The target was a MoaD/ThiS family protein from Zooshikella.

Target sequence: MKLTVFLQGQLRHLIGKDEVVLSLPTPSLSVALHMLCELPFGSRLLAQDGSISPSILFFLGDQQICATDDVSFKHGDTLTLLSPISGG

Starting nanobody (the binder), numbered sequentially like the target: QVKLQQSGGGLVQPGGSLRLSCAASESISNIYEEGWYRQAPGNQRELVATIYSPNAYVYADSVKGRFTISRDNAKNTVYLQMNNLEPGDTAVYYCNLVLYPSEDDEYDYWGQGTQVTVSS

This is the structural model for those sequences.
Amino acid sequence: MKLTVFLQGQLRHLIGKDEVVLSLPTPSLSVALHMLCELPFGSRLLAQDGSISPSILFFLGDQQICATDDVSFKHGDTLTLLSPISGG
Amino acid sequence: QVKLQQSGGGLVQPGGSLRLSCAASESISNIYEEGWYRQAPGNQRELVATIYSPNAYVYADSVKGRFTISRDNAKNTVYLQMNNLEPGDTAVYYCNLVLYPSEDDEYDYWGQGTQVTVSS
């Protein structure tokens, strides 16, 4: 299953891409996040302790979700990662 | 140190196919990303495709469904398979290799460029 992952805010700036396409072996949020964290830019998604940074917002389509939600993707779904630009 | 050697360009009719190759001079373990860019006369260089892994990639909207990026790790070579070529695909194509920083900033390597011409 192919999932389009949009990168917005500071993530778009740091990574230099608007999106990435993942070929998921399992259509789940946990698998998608694992694959993203394994990518070369995956450190941009992590806090110092190795967990997903709490500053990143996640959206399924236009619906905000949590990184720990039990989400199963359907064909045509999109995931958005937004890292708000903070002061400083 | 690292050299990128491109091959596979040329002249083709609309609807035709070409496969571009970009071979690195040595095995590289700290690759951040690999990709293809293109530049038509009078235009800025634009992204065509990026590969992070066989399961993670980026394509420009204008080439989705027609172009496929891939990598042969044993040959240290990245490919761009271009199908259903259109006159708008005419450009010089450059492969690009970006490495993780080691001592300094990120290292950014470019192939020499190869002309792709699509004309009837």

All structures and binding outcomes here were predicted by computer, and none was measured.

The mutant Tyr57Arg + Val58Leu + Tyr100Asn was predicted to impair binding severely relative to the starting design, the initial reference. In CDR2, Tyr57 had packed on target Val21 and shared a backbone hydrogen bond with it, while Val58 lay against target Lys17 and Val20. In CDR3, Tyr100 had rested on target Pro40. The mutant had no reliable pose, and trading aromatic rings for polar groups may have removed needed packing.

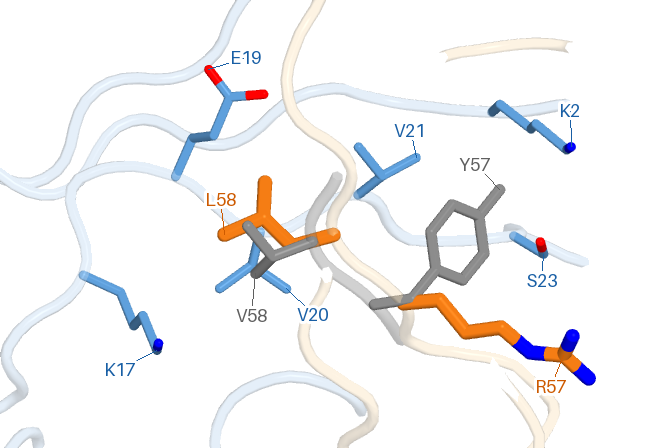
Val58Leu and Tyr57Arg near target Lys17, Val20 and Val21, with old side chains gray, new ones orange and target residues blue. These views use one predicted model apiece and draw its polar contacts as dashes; the text goes by what most predictions agree on, which may be fewer bonds.

Thr50Gly + Ser53Phe + Asn55Gln, all in CDR2, was predicted to be plainly harmful. Thr50 had packed on target Lys17, Asn55 had paired with the backbone of target Ser23, and Ser53 had no steady partner. No dependable pose emerged, though glycine would necessarily give up the side-chain packing on the lysine.

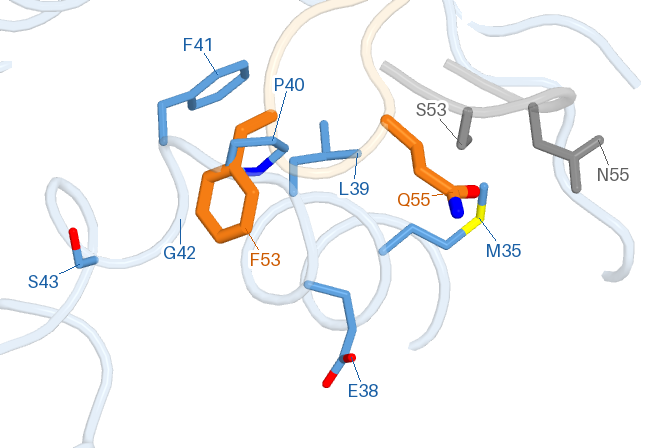
Asn55Gln and Ser53Phe overlaid on the reference pose, near target Met35, Leu39 and Pro40.

A large loss of binding was predicted for Glu33Met + Tyr57Trp + Val58Ala, whose pose was also uncertain. Glu33, in CDR1, had formed a salt bridge with target Lys17, which neutral methionine cannot do, and alanine offered the same lysine less surface than Val58 had. Either loss could have obscured the tryptophan's own effect.

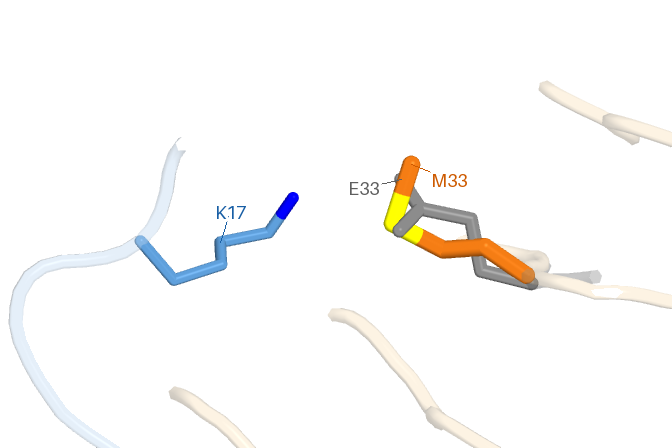
Glu33Met overlaid on the reference pose, beside target Lys17.

Tyr52Glu + Asn55Arg + Tyr57Ser was predicted to be very harmful and gave no trustworthy pose. Tyr52, in CDR2, had lain against target Val20, Pro40 and Phe41, a nonpolar patch that probably suits a carboxylate poorly. Serine also removed the ring that had covered target Val21.

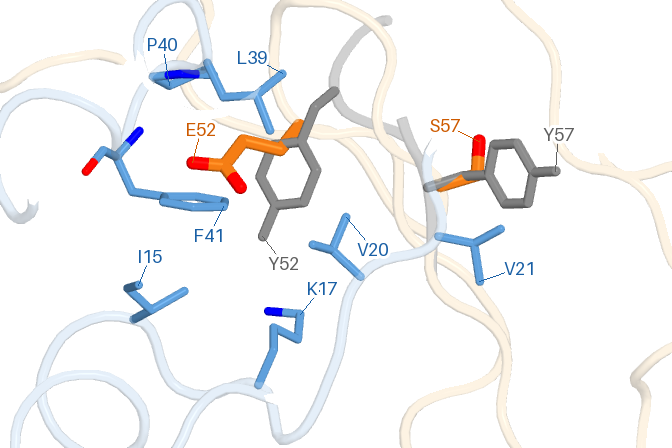
Tyr52Glu and Tyr57Ser overlaid on the reference pose, near target Val20, Val21, Pro40 and Phe41.

Glu34Met + Asp104Arg + Glu106Arg was predicted to improve binding clearly, and became the reference. None of the old residues had held the target steadily. In CDR3, Arg106 now hydrogen-bonded to the backbone of target Leu14 and Ile15, while Arg104 grazed target Leu14 and Arg44. Met34 made no steady contact. Tyr52 gained target Leu39 and Tyr100 gained target Phe41, although Tyr32 loosened from target Pro40. Arginine's long reach and hydrogen-bond donors suit exposed backbone carbonyls, which may have outweighed placing Arg106 near the positive target Lys17.

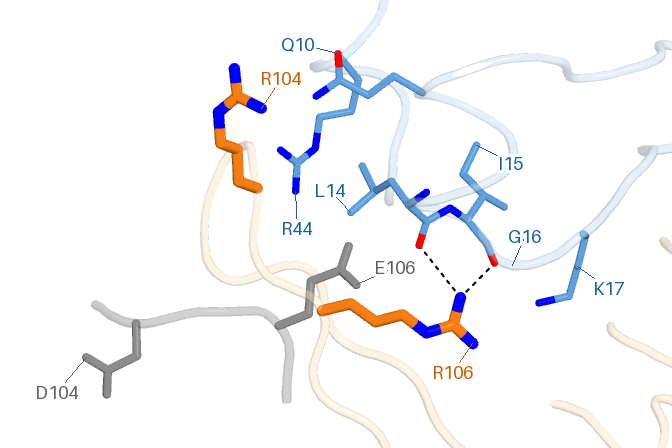
Glu106Arg and Asp104Arg near target Leu14, Ile15, Lys17 and Arg44, with the old binder overlaid on the new pose.

Binding was predicted to be clearly impaired by Tyr32Asp + Asn55Pro + Arg106Asp. Asp106 lost the arginine's backbone hydrogen bonds, while Asp32, like the tyrosine, only brushed target Pro40. Pro55 stayed paired with target Ser23 and reached target Met35, but the pose shifted, and Glu33, Thr50 and framework Leu47 all released target Lys17. The new CDR2 packing apparently did not compensate.

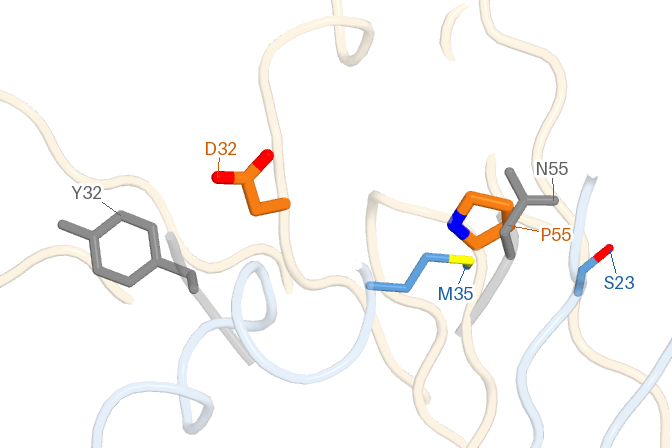
Asn55Pro and Tyr32Asp, with target Ser23 and Met35.

Tyr57Leu + Tyr100Val was predicted to impair binding greatly, and no convincing pose remained. In the reference, Tyr57 had hydrogen-bonded to target Lys2 and covered target Val21, while Tyr100 spanned target Pro40 and Phe41. Both replacements were hydrophobic, suggesting that at least one site needed a ring's breadth as well.

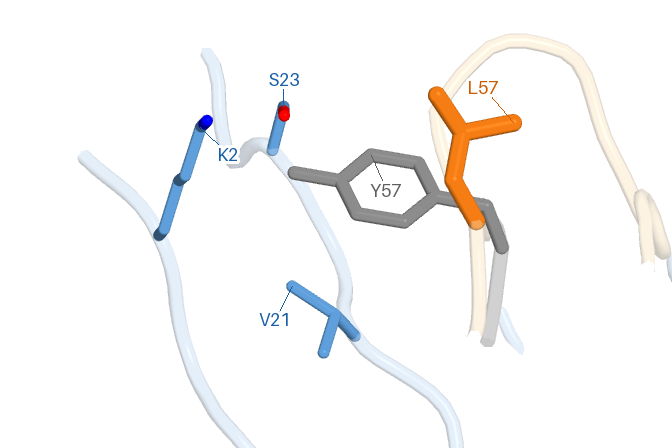
Tyr57Leu overlaid on the reference pose, near target Lys2, Val21 and Ser23.

Ala56Asp + Tyr57Gln + Tyr100Leu was likewise predicted to be highly harmful, with an unresolved pose. The same rings were lost, and a charge replaced the CDR2 methyl group that had packed on target Leu39. Burying aspartate there would probably be costly, though its share of the damage was unknown.

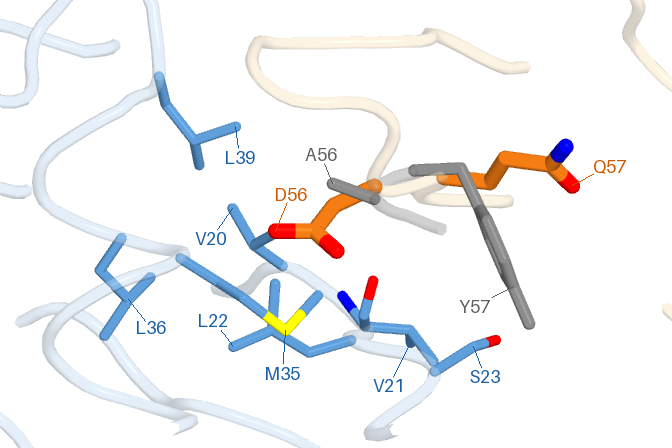
Ala56Asp and Tyr57Gln overlaid on the reference pose, near target Val21, Leu22 and Leu39.

The CDR3 mutant Pro101Asp + Asp105Asn was predicted to be plainly helpful and took over as the reference. Neither Pro101 nor Asp101 had a steady target contact. Asn105 only skimmed target Arg44, whose hydrogen bonding moved from the backbone of Glu103 and Asp105 to that of Arg104. Tyr52 left target Pro40 but gained packing on target Lys17 and a hydrogen bond to the backbone of target Glu19. Removing proline may have let the loop resettle, but the contacts offered no direct explanation.

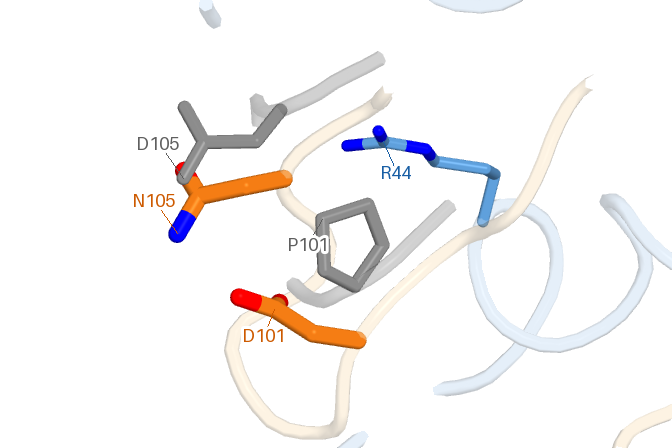
Asp105Asn and Pro101Asp, with target Arg44.

Tyr57Phe + Tyr100Phe was predicted to be harmless, with no real gain, so the reference stayed. Phe57 lost the hydrogen bond to target Lys2 but still packed on it and on target Val21. Phe100 kept the tyrosine's contacts with target Pro40, Phe41 and Arg44, and added target Ile15. The rings thus seemed to matter more than their hydroxyls.

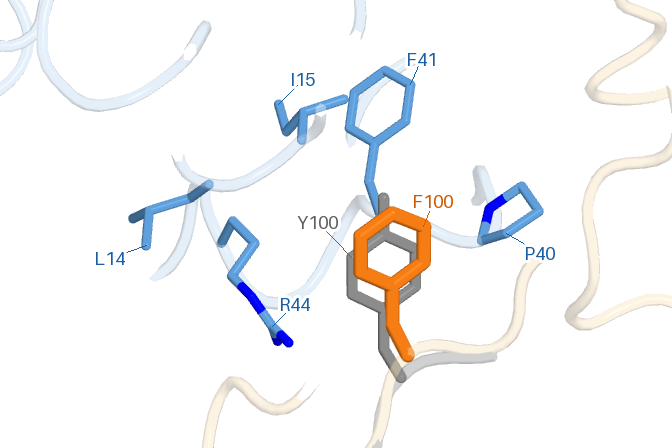
Tyr100Phe among target Ile15, Pro40, Phe41 and Arg44.

For Ile31Phe + Tyr32Leu + Asn55Thr, the prediction was severely impaired binding. In CDR1, Phe31 lost the isoleucine's contact with target Pro40, which Leu32 took up, and Thr55 kept the pairing with target Ser23. These modest changes hardly explained the drop, but indirect ones may have contributed. Tyr52 lost target Lys17 and Glu19, Tyr100 lost target Phe41, and binder Asp61 approached the like-charged target Glu19.

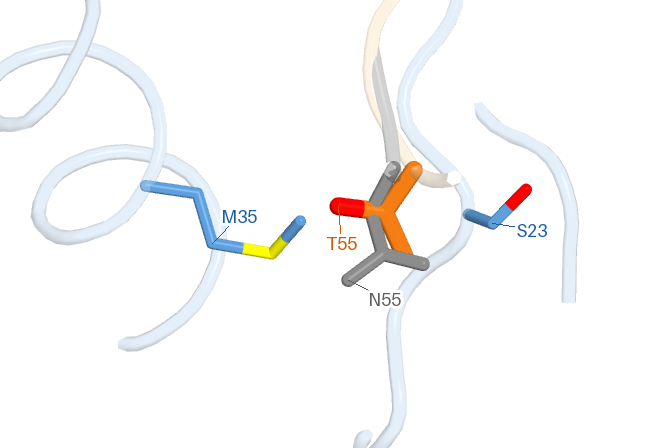
Asn55Thr beside target Ser23 and Met35.

Tyr57Trp + Val58Met + Asn105Asp was predicted to improve binding distinctly and became the new reference. Trp57 gave up the hydrogen bond to target Lys2 but kept the backbone pairing, and its larger ring stretched across target Lys2, Val21 and Ser23. Met58 packed on target Glu19, as valine had. The restored Asp105 hydrogen-bonded to target Arg44 through its backbone, as did Asp101, though Ile31 left target Pro40. Broader strand coverage and a better-seated CDR3 were both plausible causes. Tryptophan's earlier poor showing had probably reflected the substitutions accompanying it.

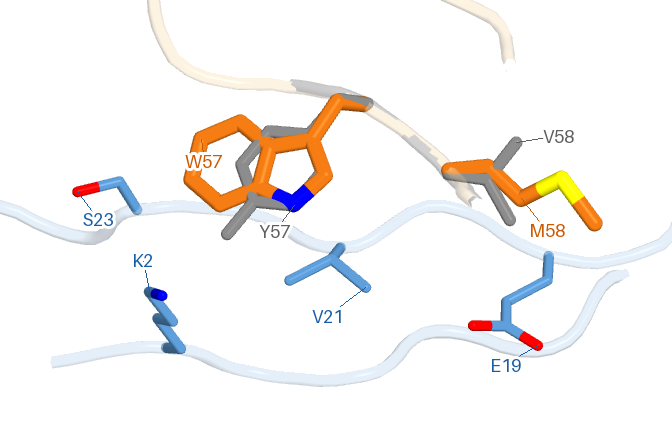
Tyr57Trp and Val58Met along target Lys2, Glu19, Val21 and Ser23.

Glu33Lys + Val98Tyr was predicted to be severely harmful and could not be placed reliably. Glu33 had packed on target Lys17 and Pro40 and formed the salt bridge, so reversing its charge probably turned attraction into repulsion. Tyrosine may also have crowded that lysine, which Val98 in CDR3 had only just reached.

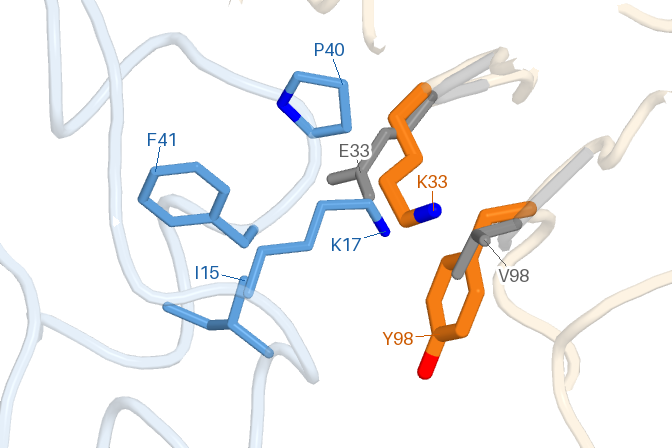
Glu33Lys and Val98Tyr overlaid on the reference pose, near target Lys17 and Pro40.

Much weaker binding was also predicted for Glu33Leu + Tyr52Asp + Ser102Asp. Leu33 hardly reached target Lys17 or Pro40. Asp52 took over the salt bridge and kept target Leu39, but lost the tyrosine's hold on target Glu19, Val20 and Phe41. Position 102 had no steady contact either way. A relocated charge pair apparently could not make up for these losses.

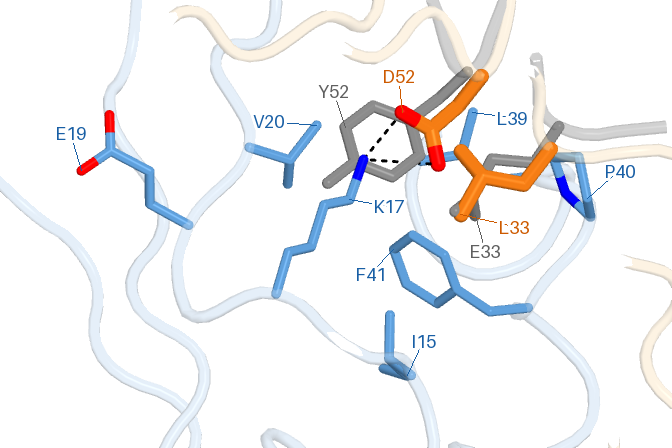
Tyr52Asp and Glu33Leu near target Lys17, Val20, Leu39 and Phe41.

Thr50Lys + Arg104Lys was predicted to impair binding sharply. Lys50 still packed on target Lys17, but Glu33 lost its salt bridge and Tyr52 its hydrogen bond to target Glu19. Lys104 lacked the arginine's backbone hydrogen bond to target Arg44. A bulkier, positive residue at position 50 may have disturbed the group surrounding the target's lysine.

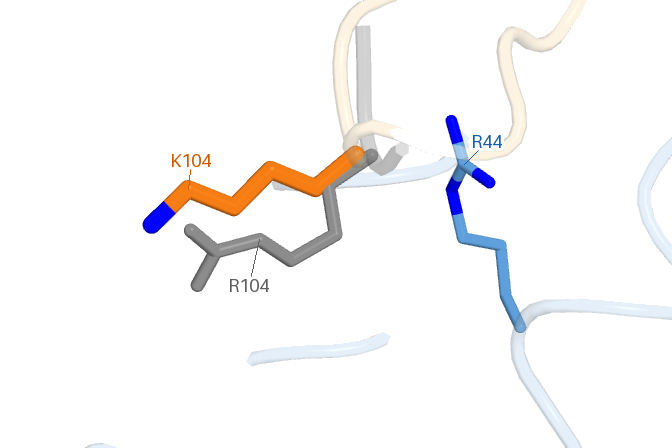
Arg104Lys beside target Arg44.

Thr50Glu + Tyr52Phe was predicted to be clearly harmful. Glu50 added a salt bridge to target Lys17, but Glu33 stopped packing on that residue. Phe52 kept the ring contacts while losing the hydrogen bond to the backbone of target Glu19, and Asp101 released target Arg44. The missing hydroxyl, crowding by a longer residue at position 50, or both could have been responsible.

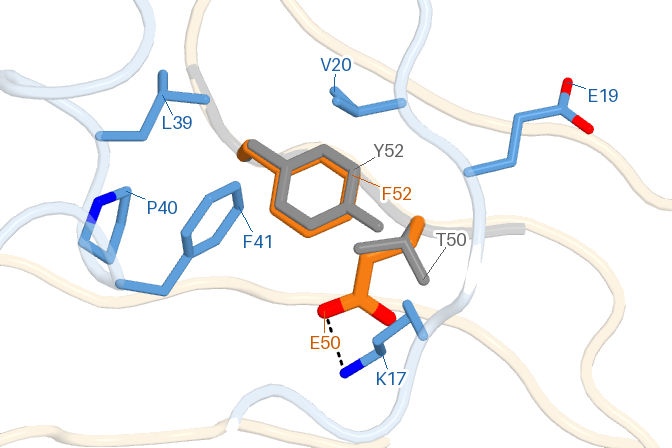
Tyr52Phe and Thr50Glu near target Lys17, Glu19, Val20 and Phe41.

The best design therefore carried Glu34Met + Tyr57Trp + Val58Met + Pro101Asp + Asp104Arg + Glu106Arg. It had a confidently modelled interface and was predicted to bind far better than the start.

Final nanobody: QVKLQQSGGGLVQPGGSLRLSCAASESISNIYEMGWYRQAPGNQRELVATIYSPNAWMYADSVKGRFTISRDNAKNTVYLQMNNLEPGDTAVYYCNLVLYDSERDRYDYWGQGTQVTVSS

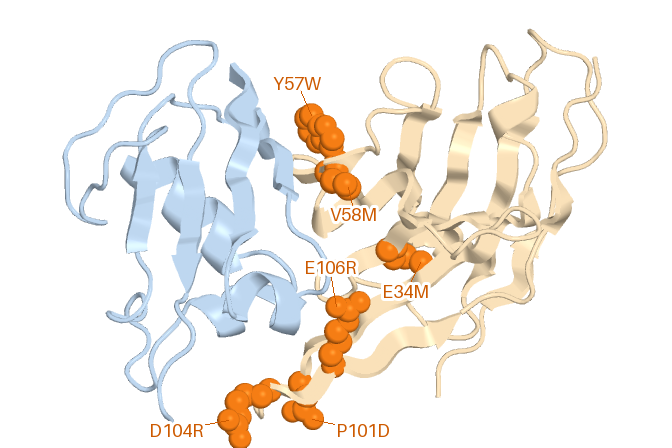
The final complex, with the target pale blue, the binder pale orange and side chains differing from the start as orange spheres.

Although substitutions were only tested in groups, the predictions favored a binder that surrounded target Lys17 with an acidic residue at position 33, a compact Thr50 and framework Leu47. They favored tyrosine at 52, covering target Val20, Leu39 and Phe41 while bonding to the backbone of target Glu19, and a small nonpolar residue at 56 against target Leu39. Along the target strand, they favored backbone pairing from positions 55 and 57 to Ser23 and Val21, with a broad aromatic such as tryptophan at 57 and methionine acceptable at 58. In CDR3, the preferred features were an aromatic at 100 over target Pro40 and Phe41, arginine at 106 reaching the backbone of target Ile15, and a loop presenting its own backbone to target Arg44.

The predictions disfavored mutants that removed the rings at 52, 57 or 100, neutralized or reversed the charge at 33, replaced Thr50, or put an acid at 56 or 106. New salt bridges to target Lys17 did not rescue designs that gave up existing packing and hydrogen bonds.